Q: The target is the invasion associated locus B family protein from Alphaproteobacteria.

Target sequence: MSFAPTLRRAVPLALALALASGPTAAFYPAAAQGTVKANHGDWQLRCDTPPGAQSEQCALVQNVTAEDRPNVGLTAIVLKTADNKSRLMRVLAPLGVLLPAGLGLRIDNADVGRAGFVRCLPNGCVAEVVMDDELLGKLSKGKQATFIIFQTPEEGIGIPVSLNGFEPGFAALK

Starting binder sequence: SRRRLEYYRQKLQEFAEYEEVDEEEFEKLFQEFLESLDDDDSDYEALLKLQKVIKKYQKSKGENWYYLLVV

A: Every structure and binding effect here is computed, so however plausible, none is a measurement.

Q: What happens with glutamate in place of Gln13 and phenylalanine in place of Leu47 in the binder?

A: The modelled interface deteriorates. Position 13 makes no lasting contact either way. Phe47, in helix 3, meets target Val130 as leucine does, but the binder shifts and its Tyr44 leaves target Thr81 and Leu88. The ring may be too bulky, though this pair cannot establish that.

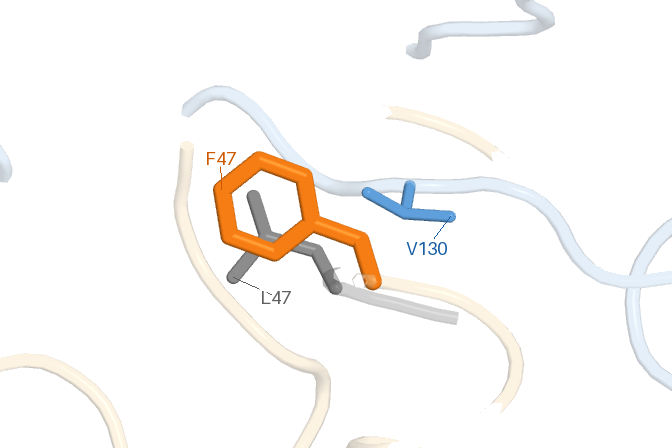
Phenylalanine in place of Leu47 beside Val130, with the old side chain gray, the new one orange and target residues blue. Only one of the repeated predictions is pictured each time, with dashes for its possible hydrogen bonds; a bond that most other predictions lack is treated as absent in the text.

Q: And methionine in place of Glu23, with alanine in place of Glu45?

A: Predicted stability is essentially unchanged, despite a shifted pose. Position 23 stays off the interface, and alanine gives up only Glu45's faint contact with target Lys85 and Ser86.

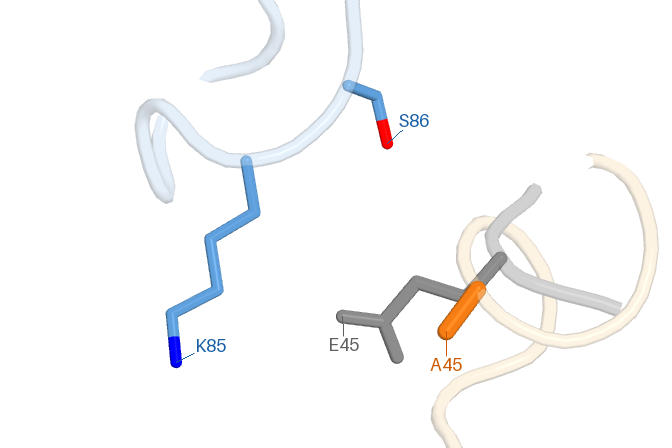
Alanine in place of Glu45, with target Lys85 and Ser86.

Q: What about leucine in place of Glu27?

A: The modelled interface holds level. Neither side chain at this helix 2 position engages the target steadily.

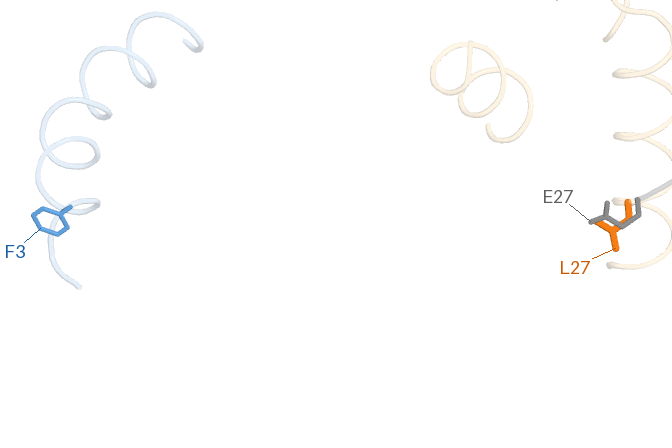
Leucine in place of Glu27, with target Phe3.

Q: Suppose phenylalanine goes in place of both Tyr44 and Leu47?

A: This variant is predicted to destabilize the complex. Phe44, lacking the hydroxyl, keeps target Ser86 and Val130 but trades Thr81 and Leu88 for Lys85 and Arg87. Phe47 stays on Val130, while binder Leu48 loses it as the pose moves. Either mutation could be responsible.

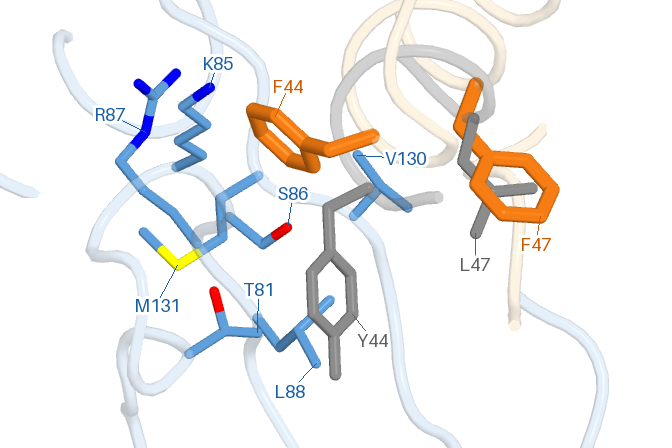
Phenylalanine in place of Tyr44 and Leu47, with target residues including Ser86, Leu88 and Val130.

Q: How does arginine fare in place of both Glu27 and Leu68?

A: The modelled interface deteriorates. Position 27 remains uninvolved. In the binder's tail, Arg68 keeps the backbone hydrogen bond to target Arg114, exchanges packing on Gly113 and Ala115 for Val129, and forms salt bridges with Asp132 and Glu134. Yet the binder shifts and helix 3 loses some hydrophobic contact, which may outweigh the charge pairing.

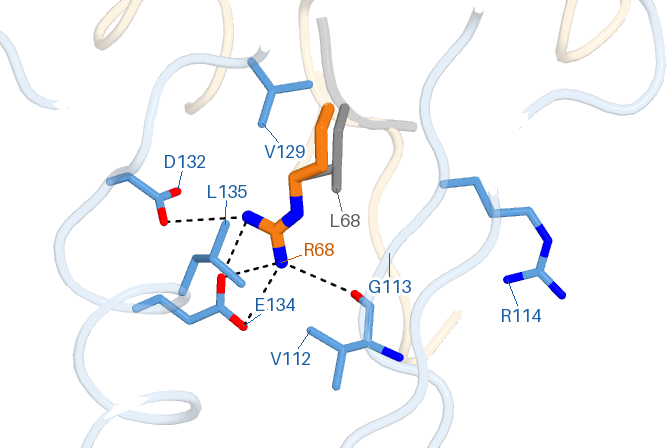
Arginine in place of Leu68, with target residues including Arg114, Asp132 and Glu134.

Q: What does isoleucine in place of Tyr18 do?

A: It makes little predicted difference. Tyr18, in helix 1, rests against target Arg114 and isoleucine does not, so that contact seems dispensable.

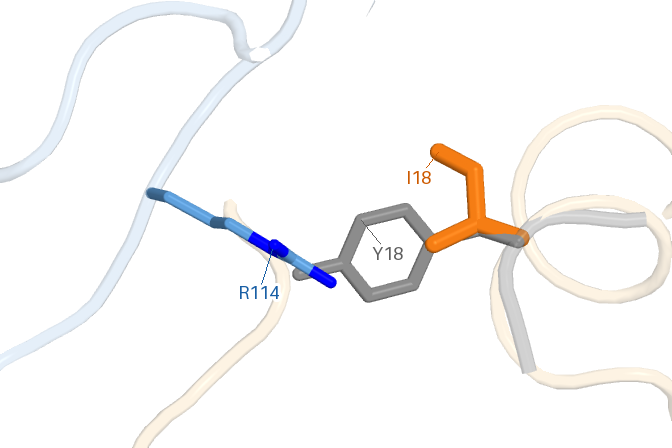
Isoleucine in place of Tyr18, with target Arg114.

Q: And valine in place of Arg9, with arginine in place of Tyr66?

A: The pair is predicted to destabilize the complex severely, leaving no reliable pose. Arg9 has no regular target partner, whereas Tyr66 forms backbone hydrogen bonds with target Val112 and Arg114. Arginine there might disturb this pairing, but an effect of Val9 on the fold cannot be excluded.

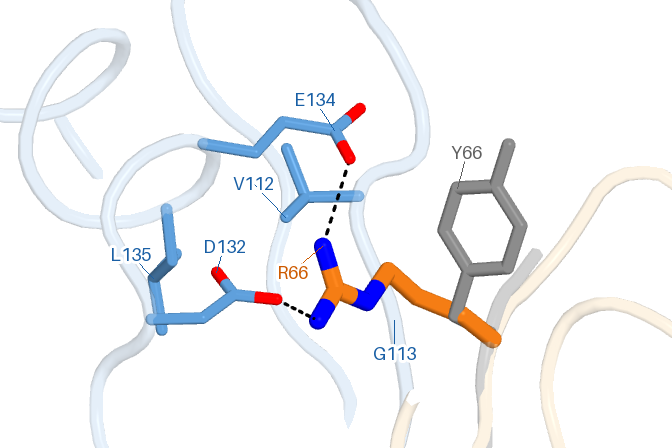
Arginine in place of Tyr66, with target residues including Val112, Gly113 and Asp132.

Q: What follows from lysine in place of Trp65 and threonine in place of Val71?

A: The modelled interface improves, and both mutations carry forward. Lys65 lies against target Asp111 and Gly113 as tryptophan does, bringing a positive charge near the aspartate. Thr71 loses valine's contact with target Val129 but keeps the backbone bond to Glu128 and adds another hydrogen bond to it. Both plausibly suit their acidic neighbours, though their contributions cannot be separated.

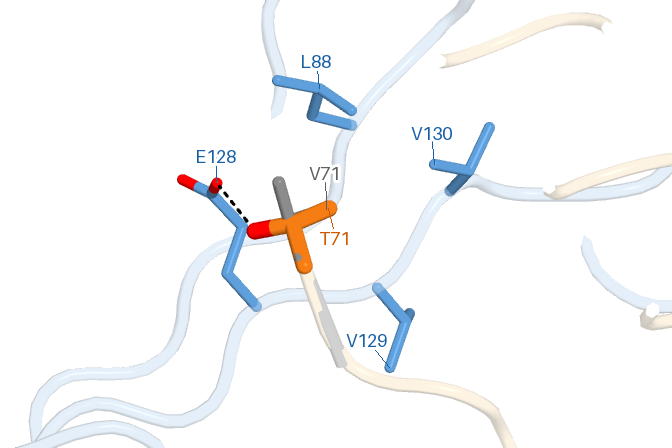
Threonine in place of Val71, with target Leu88, Glu128, Val129 and Val130.

Q: Building on that, what about isoleucine in place of Tyr44 and aspartate in place of Glu45?

A: The modelled interface deteriorates sharply. Ile44 keeps target Thr81, Ser86 and Val130 but loses Leu88. The shorter Asp45 only grazes Ser86, whereas Glu45 lies against target Lys85 in the best design so far. Both new residues also favor helices less, which may add to the loss.

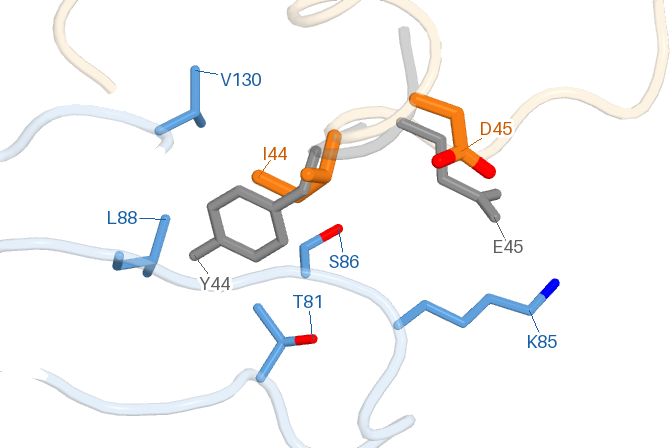
Isoleucine in place of Tyr44 and aspartate in place of Glu45, with target residues including Lys85 and Leu88.

Q: And tryptophan in place of Tyr18, with aspartate in place of Leu48?

A: Together they are predicted to destabilize the complex greatly, and no dependable pose emerges. Leu48 sits against target Val130 and Asp132, so aspartate would put a charge beside both a hydrophobic residue and another acid. That seems the likelier cause, though tryptophan's bulk near target Arg114 may contribute.

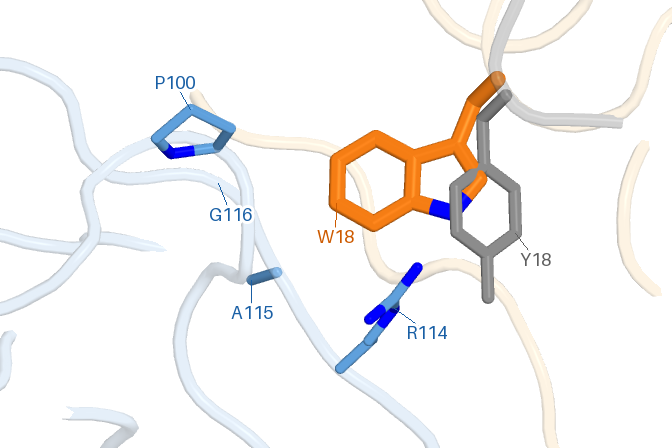
Tryptophan in place of Tyr18, with target Pro100, Arg114, Ala115 and Gly116.

Q: How about histidine in place of Ser42 and glutamine in place of Glu45?

A: The modelled interface deteriorates badly, with the binder's placement left uncertain. Ser42, in the loop before helix 3, just brushes target Asp83, and histidine may fit poorly there. Glutamine removes the negative charge beside target Lys85, although the earlier variant with Ala45 tolerates that loss.

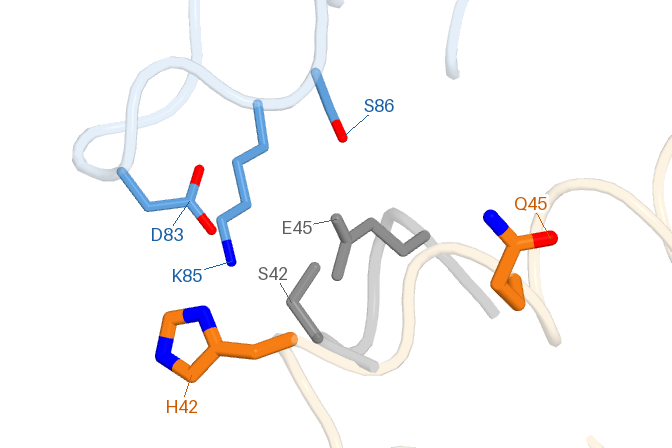
Glutamine in place of Glu45 and histidine in place of Ser42, laid onto the earlier design's pose, with target Asp83, Lys85 and Ser86.

Q: What comes of methionine in place of Leu47 and phenylalanine in place of Tyr67?

A: Predicted stability stays about the same. Flexible methionine preserves the contact with target Val130, and either ring at position 67 only skims target Arg114.

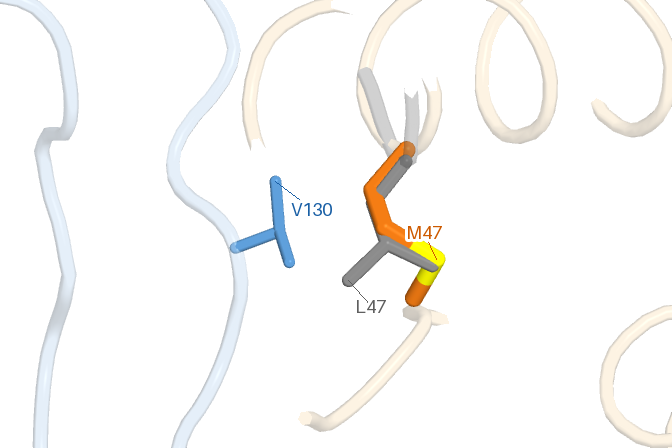
Methionine in place of Leu47, with target Val130.

Q: And threonine in place of Ser42?

A: This mutation is predicted to stabilize the complex and joins the best design so far. Threonine extends serine's light touch on target Asp83 to Lys85 and Ser86. Its extra methyl may fit that loop better, but such faint contacts hardly explain the gain.

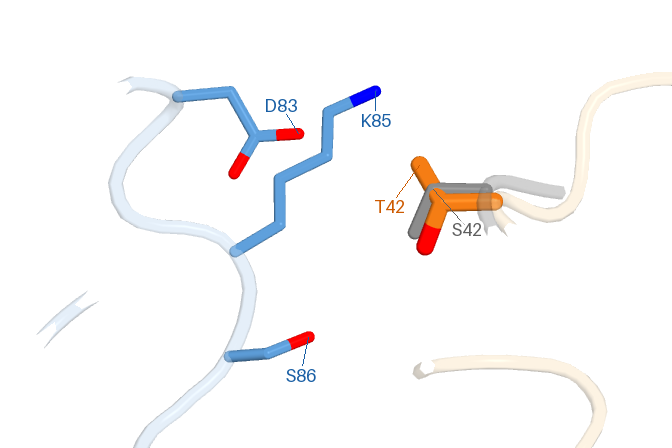
Threonine in place of Ser42, with target Asp83, Lys85 and Ser86.

Q: What does glutamate in place of Leu69 do?

A: The modelled interface deteriorates drastically, and no trustworthy pose remains. Leu69 makes only glancing contact with target Glu128, Val129 and Val130, but glutamate there probably repels Glu128 and suits the valines poorly.

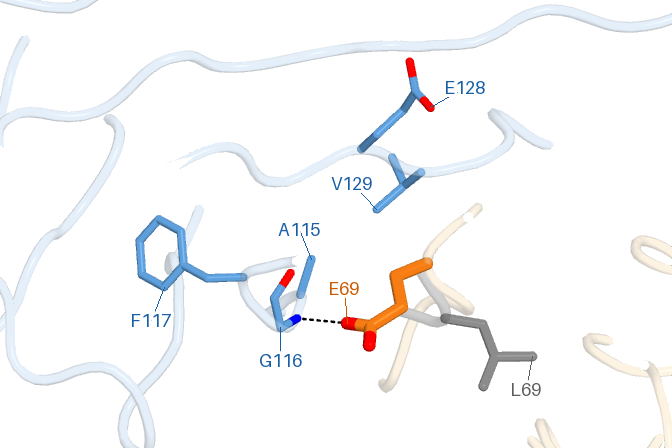
Glutamate in place of Leu69, with target residues including Phe117, Glu128 and Val129.

Q: What about leucine in place of Tyr44 and tyrosine in place of Leu68?

A: The modelled interface improves, so both are kept. Leu44 loses target Thr81 but retains Ser86, Leu88 and Val130. Tyr68 preserves the backbone bond to target Arg114, while its packing moves from Arg114 and Ala115 to Val112, Val129 and Leu135, a hydrophobic patch that should suit a ring. Binder Lys59 also gains a salt bridge with target Glu134. Neither mutation can be credited alone.

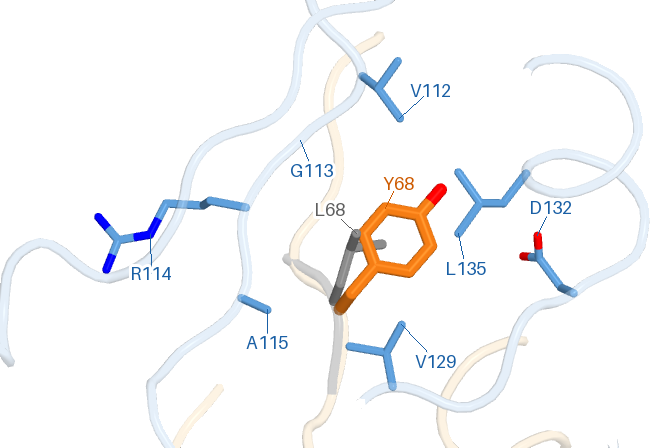
Tyrosine in place of Leu68, with target residues including Val112, Val129 and Leu135.

Q: And phenylalanine in place of Leu47 on its own?

A: It is predicted to destabilize the complex substantially. The ring presses on target Val130, which Leu47 now only grazes, but binder Leu44, Glu45 and Tyr68 lose target Leu88, Lys85 and Val112, respectively. Its bulk probably unsettles neighbouring contacts, consistent with both earlier Phe47 variants.

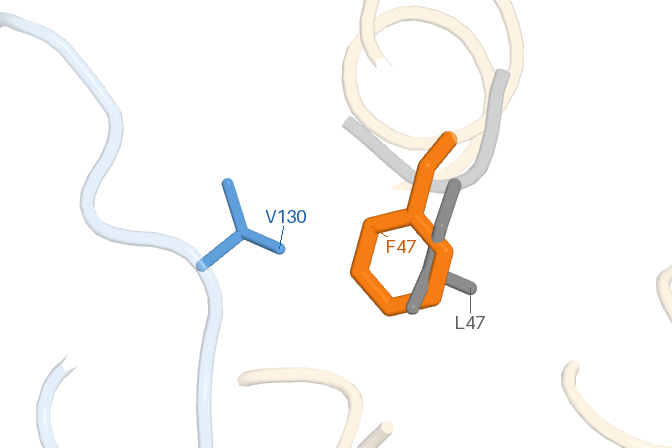
Phenylalanine in place of Leu47, with target Val130.

Q: Which design is best overall?

A: The one combining Thr42, Leu44, Lys65, Tyr68 and Thr71. Its modelled interface is confidently placed and greatly improved over the start.

Final binder sequence: SRRRLEYYRQKLQEFAEYEEVDEEEFEKLFQEFLESLDDDDTDLEALLKLQKVIKKYQKSKGENKYYYLVT

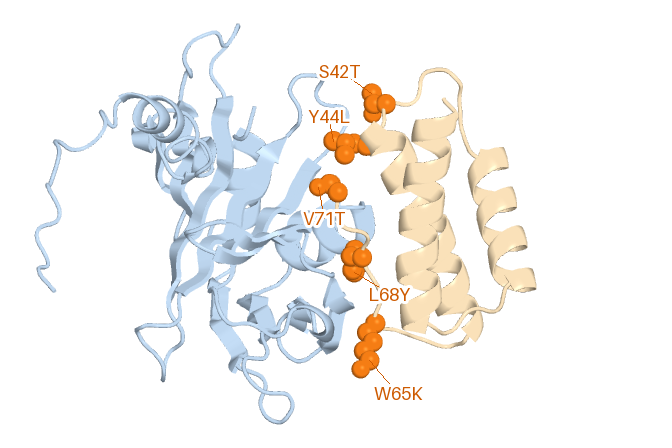
The final complex, with the target pale blue, the binder pale orange and side chains that differ from the start as orange spheres.

Q: What does this target want from a binder?

A: The predictions favor a helix and a tail working together. On the helix, leucines at 44 and 48 cover target Val130, with Leu44 also reaching Leu88. Glu45 lies against target Lys85, while Lys55 and Lys59 pair with the acidic patch of target Asp132 and Glu134. Threonine is preferred to serine just before the helix, at 42.

In the tail, binder positions 66, 68 and 71 make backbone hydrogen bonds to target Val112, Arg114 and Glu128. The favored side chains are lysine at 65 for target Asp111, tyrosine at 68 for Val112, Val129 and Leu135, valine at 70 for Val118, and threonine at 71 for Glu128.

The predictions argue most clearly against phenylalanine at 47 and glutamate at 69. Aspartate at 48, arginine at 66 or 68, histidine at 42 with glutamine at 45, and isoleucine at 44 with aspartate at 45 also look risky, though each mutation appears only alongside another.